A surface that mixes exposed methionines and isoleucines with aspartates and glutamates poses a chemical problem: a binder has to cover the greasy side chains without stranding the nearby carboxylates away from water or a polar partner. Such is the site on our target, bacterial D-alanine--poly(phosphoribitol) ligase subunit 2, and the binder is an antibody Fv. All structures here, and all verdicts on whether a change helps, harms or preserves binding, are computed rather than measured.

The target sequence: MIPEEIIRNHIAKNILFNDKGYPYSDEASFVEEGIIDSMNVMEMILFVEENFGIEVADEEIIPDNFNSVRKMADYIRRKAPVTVG

The starting antibody: VH: QVQLPESGPRLVKPSETLSLTCSVSGESITTKLRLWTWIRQHPGKGLEWIGNISRTGRTFYSPSLKTRLTISIDTSKNQFYLRLNSATAADTAVYYCARGHTPFSGSLNGIFGIDVWGQGTTVTVSS VL: DIVMTQSPLSLPVTPGEPASISCRSSQSLLDKYGDNYLDWYLQKPGQSPQLLIYLASNRASGVPDRFSGSGSGTYFTLKISRVEAEDVGVYYCMQGFELPATFGQGTKVEIK

The two are predicted to dock like this:
Amino acid sequence: MIPEEIIRNHIAKNILFNDKGYPYSDEASFVEEGIIDSMNVMEMILFVEENFGIEVADEEIIPDNFNSVRKMADYIRRKAPVTVG
Amino acid sequence: QVQLPESGPRLVKPSETLSLTCSVSGESITTKLRLWTWIRQHPGKGLEWIGNISRTGRTFYSPSLKTRLTISIDTSKNQFYLRLNSATAADTAVYYCARGHTPFSGSLNGIFGIDVWGQGTTVTVSS
Amino acid sequence: DIVMTQSPLSLPVTPGEPASISCRSSQSLLDKYGDNYLDWYLQKPGQSPQLLIYLASNRASGVPDRFSGSGSGTYFTLKISRVEAEDVGVYYCMQGFELPATFGQGTKVEIK
């Protein structure tokens, strides 16, 4: 599965509780559009480290890296270039 | 379930050091973006934030206490600590350890969402 | 330091009726991403404080939906749509926009 699918499924199941899946664009801002709150984004970072086996440095935990499905997925690809085939 | 029991002496003599331990159970103290926090409540009064420490040991202290205050962390014991030197009767309070969260901004030195609190321990500073 | 002012300081209530508490900060708590760093806490008699609302409007896990938070910038409101006997205690707002984090004076809610 591509990172976007894993992130969408996690949010839909565990944060939104929406059995029809993630209903927003991958580009939609989590905080600005009120899709999920900043505490949920922070918990998503713990999920990302665990699920993709990467380490997220504290200074990398910023909205430019994590404030949408697309931003999270792009960050993951930068940190884990080959292992999620 | 995350729990934060406080422990330490309940009676401290004036001029001595007030010293408390918070034992974290149910998650690792190295979990990212937590701020391990001390808060106190004077008798019959409201809540006062004392300071916090990150998993990497970065501390922030209340300016009114900063010259007497040390907060430290021991990741191998999953504990963090409060030391307040030169105690006076004004330091008599209920002391809470608590778990807060770092702002999602990259540039803001703040705290939000203090969602787990210890049961509180009463420390009396008296002769 | 940011000063937090709560109103009222004492709030006698009748179970089943709505209640509202306000909190005003001496400066804006709104960041550039749209988050307001204002939390609400309840301290029930003889207990530790518990988080009710974080970032102005988000209910903490396990908090009943009769509690809601609103507001932005310098003025914030906590509402209880139908007060229950278990809701008595002291309610505090807290700003965490800048350290030191500061609390309001508290609002004591009690059954009249």

Numbering runs sequentially along each chain, not by an antibody scheme. Each mutant is compared with the parent sequence, meaning the best design so far.

Heavy-chain L33M+P103F on the target: probable large impairment. In the parent sequence, L33 in CDR-H1 rests on target M42 and I61, while P103 in CDR-H3 grazes M42. The mutant has no reliable pose, so its contacts cannot be read. A longer side chain or a less constrained loop could each be responsible.

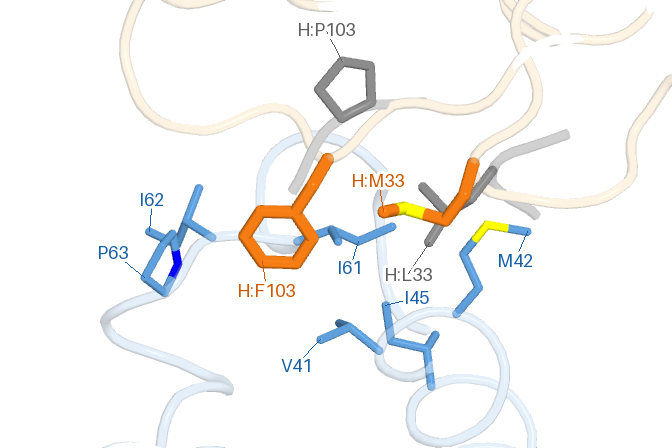
Heavy-chain L33M+P103F near target M42, I61 and P63, with old side chains gray, new ones orange and target residues blue. Each close-up shows one of several predicted models, with close polar atoms joined by dashes; the discussion ignores those that don't recur across predictions.

On this prediction, heavy-chain L33G+H101S+T102L would make binding about the same. Glycine gives up most of leucine's packing, and S101 loses the histidine's contact with target M39. Meanwhile L102 settles against target D58, and heavy-chain F112 reaches target S38. The gains may offset the losses, but the parent sequence stays.

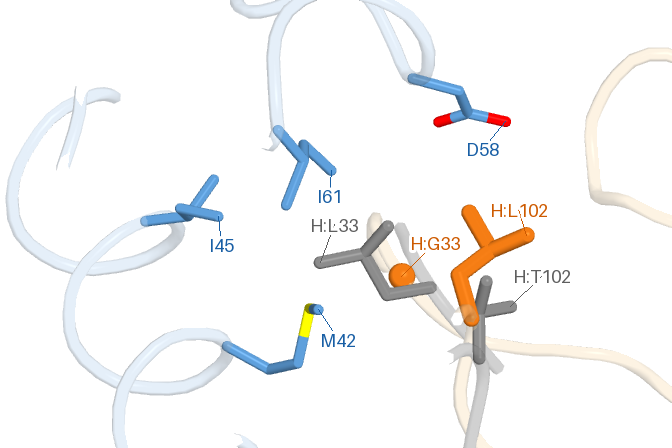
Heavy-chain L33G+T102L beside target M42, D58 and I61.

As a variant of the parent sequence, heavy-chain L33M+G113R is predicted to be a far weaker binder. G113 in CDR-H3 lies just at the edge of target M39, where arginine would add bulk and charge. No dependable pose emerges. L33M has now appeared in two poor mutants, which makes it suspect, though never tested alone.

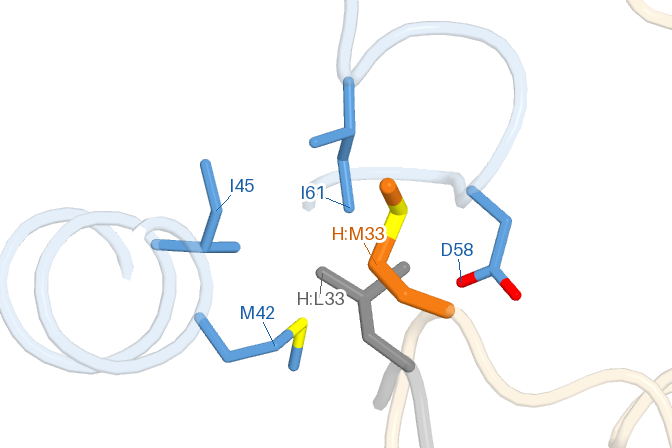
Heavy-chain L33M with target M42, I45, D58 and I61.

Summary for heavy-chain T102V plus light-chain Y54M: a large predicted setback. Framework residue Y54 covers target D37 and M39 and hydrogen-bonds to D37. Methionine, lacking the ring and hydroxyl, keeps only M39. V102 loses just a glancing touch on target M42, so the tyrosine seems the likelier cause.

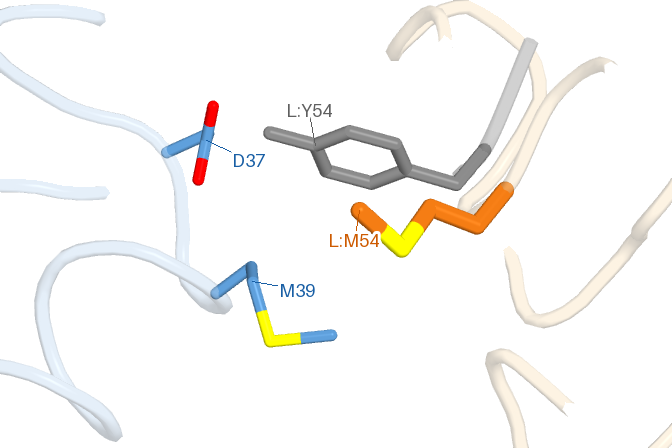
Light-chain Y54M beside target D37 and M39.

When you put heavy-chain R34L+P103E into the binder, predicted affinity falls sharply. Leucine cannot make the salt bridge that R34 in CDR-H1 forms with target E43, and glutamate brings negative charge toward an acidic protein. Both are plausible liabilities, but there is no trustworthy pose to check.

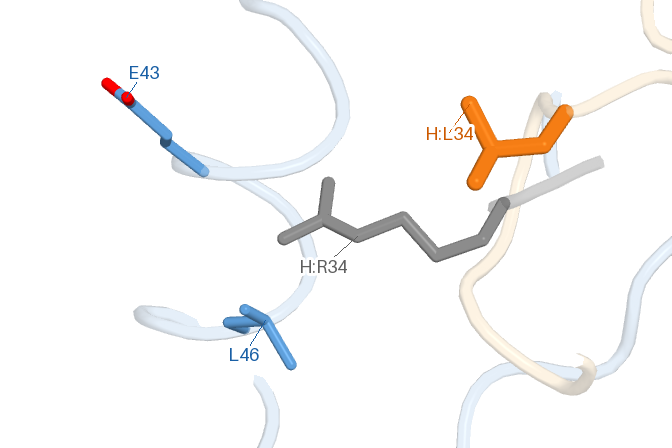
Heavy-chain R34L near target E43 and L46.

Heavy-chain G106V plus light-chain Y33W+N58R on the target: probable large impairment. Originally G106 in CDR-H3 brushes target I62, Y33 in CDR-L1 lies on target P63, and N58 in CDR-L2 meets target D37. Every replacement is bigger, so crowding is possible, but the mutant's placement is too uncertain to say where.

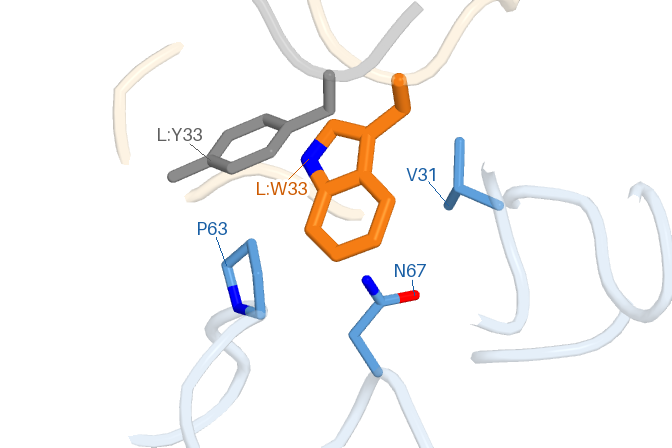
Light-chain Y33W near target V31, P63 and N67.

On this prediction, heavy-chain R34S+F104S would make binding much weaker. F104 in CDR-H3 sits in a largely hydrophobic pocket lined by target residues including V31, V41, I61, P63 and F66. Serine cannot fill that space, nor replace R34's salt bridge. The mutant finds no convincing pose, and the missing ring is a likely, though unseparated, cause.

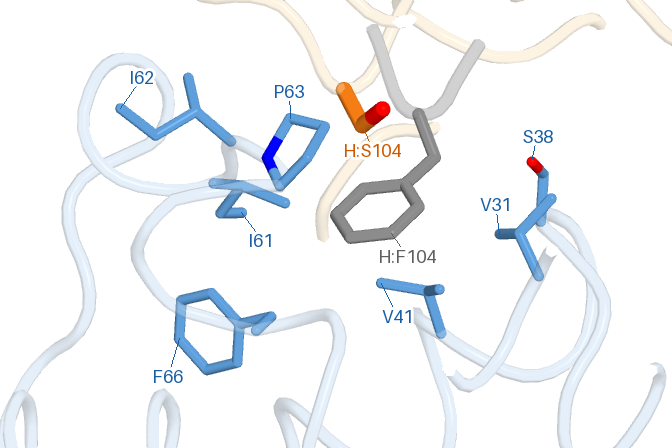
Heavy-chain F104S among target V31, V41, I61, P63 and F66.

As a variant of the parent sequence, heavy-chain H101W plus light-chain Y54N is predicted to be a weaker binder. Tryptophan keeps the histidine's contact with target M39 and adds M42. Asparagine, however, loses target D37 and hardly reaches M39. As with Y54M, removing the tyrosine may cost more than the accompanying change returns.

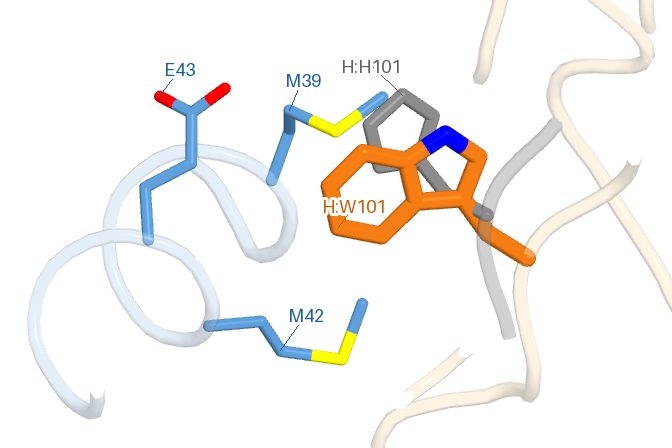
Heavy-chain H101W with target M39, M42 and E43.

Summary for heavy-chain F112L+G113N: a predicted setback. The smaller leucine draws back from target M39, and N113 now presses against it instead. A polar amide is probably a poor substitute for an aromatic face on methionine.

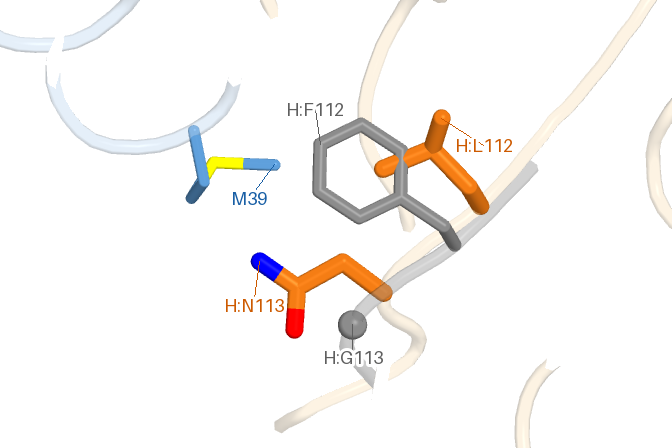
Heavy-chain F112L+G113N beside target M39.

When you put heavy-chain S105N+G106N plus light-chain A60W into the binder, predicted affinity rises. N105 only skims target P63, as serine did, but N106 rests on target I62, which glycine scarcely reached. In CDR-L2, W60 covers target M39, where alanine made no lasting contact. An indole suits methionine's polarizable sulfur, although the credit cannot be divided. This mutant becomes the parent sequence.

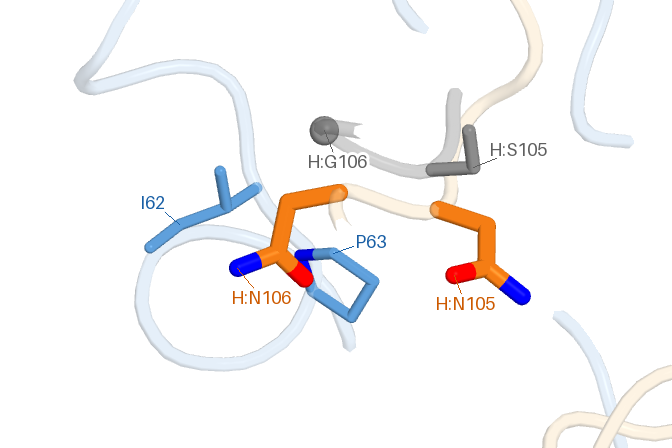
Heavy-chain S105N+G106N near target I62 and P63.

Heavy-chain F60Y+T102F on the target: probable wash. Position 60 in CDR-H2 stays clear of the target either way, while F102 newly lies against target M42 and I61. Small gains appear elsewhere, including a restored salt bridge between heavy-chain R34 and target E43. The contacts do not explain why nothing improves, and the parent sequence stays.

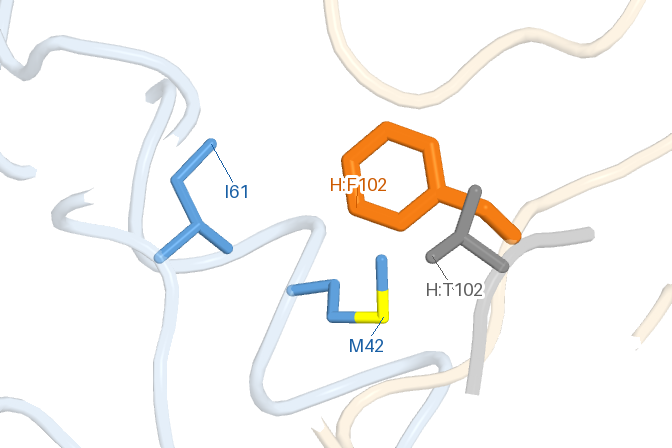
Heavy-chain T102F with target M42 and I61.

On this prediction, light-chain Y33R+D35S would make binding stronger. R33 keeps target P63 and adds V31, while S35 gives up aspartate's hydrogen bond to target S38. The heavy chain adjusts: F104 makes a backbone hydrogen bond with S38, and N106 trades target I62 for a hydrogen bond to the backbone of D64. Light-chain Y54 stops packing on target D37. The new fit, or a more positive charge facing an acidic target, may explain the gain. Both changes enter the parent sequence.

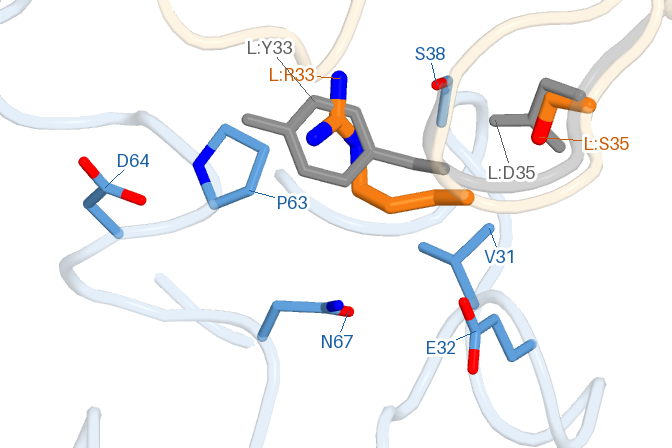
Light-chain Y33R+D35S near target V31, S38, P63 and D64.

As a variant of the parent sequence, heavy-chain K32R plus light-chain R33L is predicted to be a stronger binder. In CDR-H1, R32 keeps lysine's salt bridge to target E49 and hydrogen bond to the V56 backbone, drops the bridge to D58, and gains packing on M42. Light-chain L33 still covers target V31 and P63, suggesting that this spot needs nonpolar surface more than charge. Both changes are carried forward.

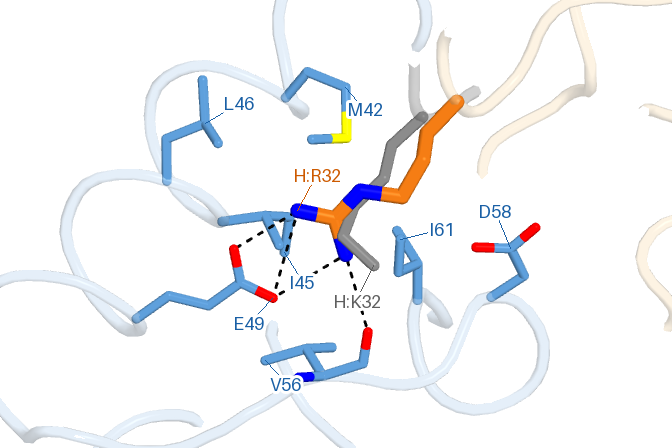
Heavy-chain K32R with target M42, E49, V56 and D58.

Summary for heavy-chain N105K+L108I plus light-chain Y37R: a large predicted setback. In the parent sequence, N105 is peripheral, L108 in CDR-H3 lies on target E59 and I62, and Y37 in CDR-L1 hydrogen-bonds to target S38. No credible pose remains to single out a culprit, but extra positive charge evidently does not guarantee a gain.

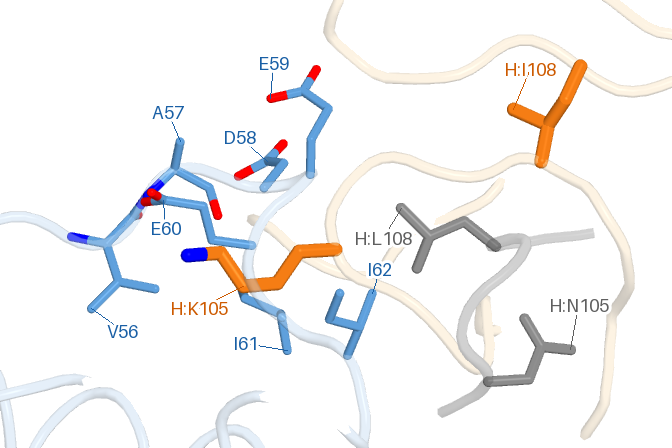
Heavy-chain N105K+L108I, laid onto the parent sequence's pose, near target E59, I61 and I62.

When you put heavy-chain N106G plus light-chain L55V into the binder, predicted affinity falls steeply. Glycine loses asparagine's hydrogen bonds to target D64, both side chain and backbone, and heavy-chain L108 lifts off target E59 and I62. V55 in CDR-L2 loses only a faint touch on target S38. This suggests that N106 helps hold its loop in place.

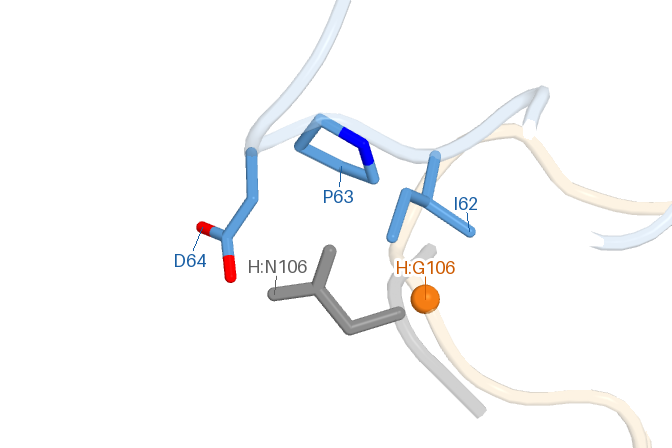
Heavy-chain N106G beside target I62, P63 and D64.

Heavy-chain N105L+F112S on the target: probable large impairment. L105 packs against target P63 and heavy-chain R32 reaches target I45, but S112 abandons target M39 and only grazes S38. Heavy-chain F104 also loses its S38 hydrogen bond and its packing on I62 and P63. Either change could have unsettled the loop.

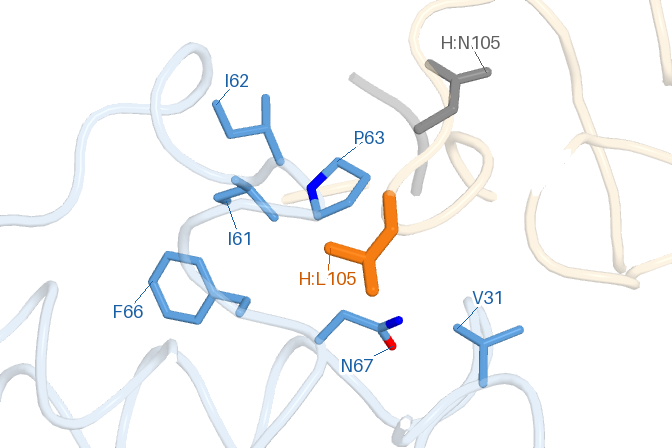
Heavy-chain N105L near target I62, P63 and N67.

The best design carries heavy-chain K32R+S105N+G106N and light-chain Y33L+D35S+A60W. It is predicted to bind far better than the start, with a confidently modelled interface.

Its sequence: VH: QVQLPESGPRLVKPSETLSLTCSVSGESITTRLRLWTWIRQHPGKGLEWIGNISRTGRTFYSPSLKTRLTISIDTSKNQFYLRLNSATAADTAVYYCARGHTPFNNSLNGIFGIDVWGQGTTVTVSS VL: DIVMTQSPLSLPVTPGEPASISCRSSQSLLDKLGSNYLDWYLQKPGQSPQLLIYLASNRWSGVPDRFSGSGSGTYFTLKISRVEAEDVGVYYCMQGFELPATFGQGTKVEIK

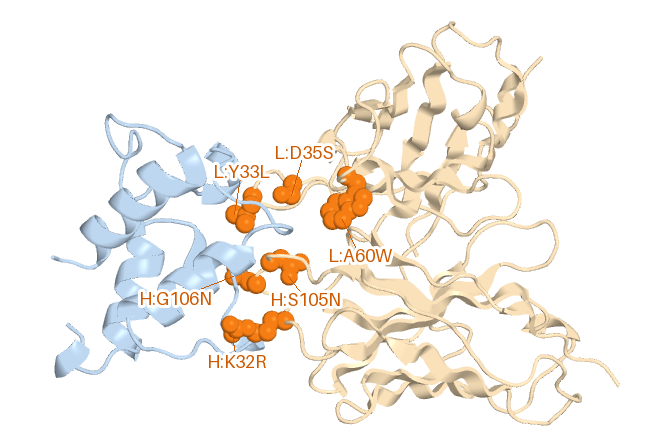
The final complex, with the target pale blue, the binder pale orange and side chains that differ from the start as orange spheres.

For this target, the predictions favor an aromatic ring at heavy-chain 104, filling the pocket around target V31, V41, I61 and F66. They favor more rings around target M39, chiefly heavy-chain F112 and light-chain Y54 and W60. Leucine suits light-chain 33, against target V31 and P63, and heavy-chain 33, against target M42 and I61, though the latter can be spared in some combinations.

The preferred polar contacts are specific: heavy-chain R32 with target E49, heavy-chain R55 with target D58, heavy-chain N106 with target D64, and light-chain Y37 with target S38. With the caveat that changes always came in groups, the predictions argue against replacing heavy-chain F104, F112 or light-chain Y54 with nonaromatic residues, stripping the amide from heavy-chain 106, and disturbing heavy-chain P103 or G113. They also give little reason to add bulk or positive charge for its own sake.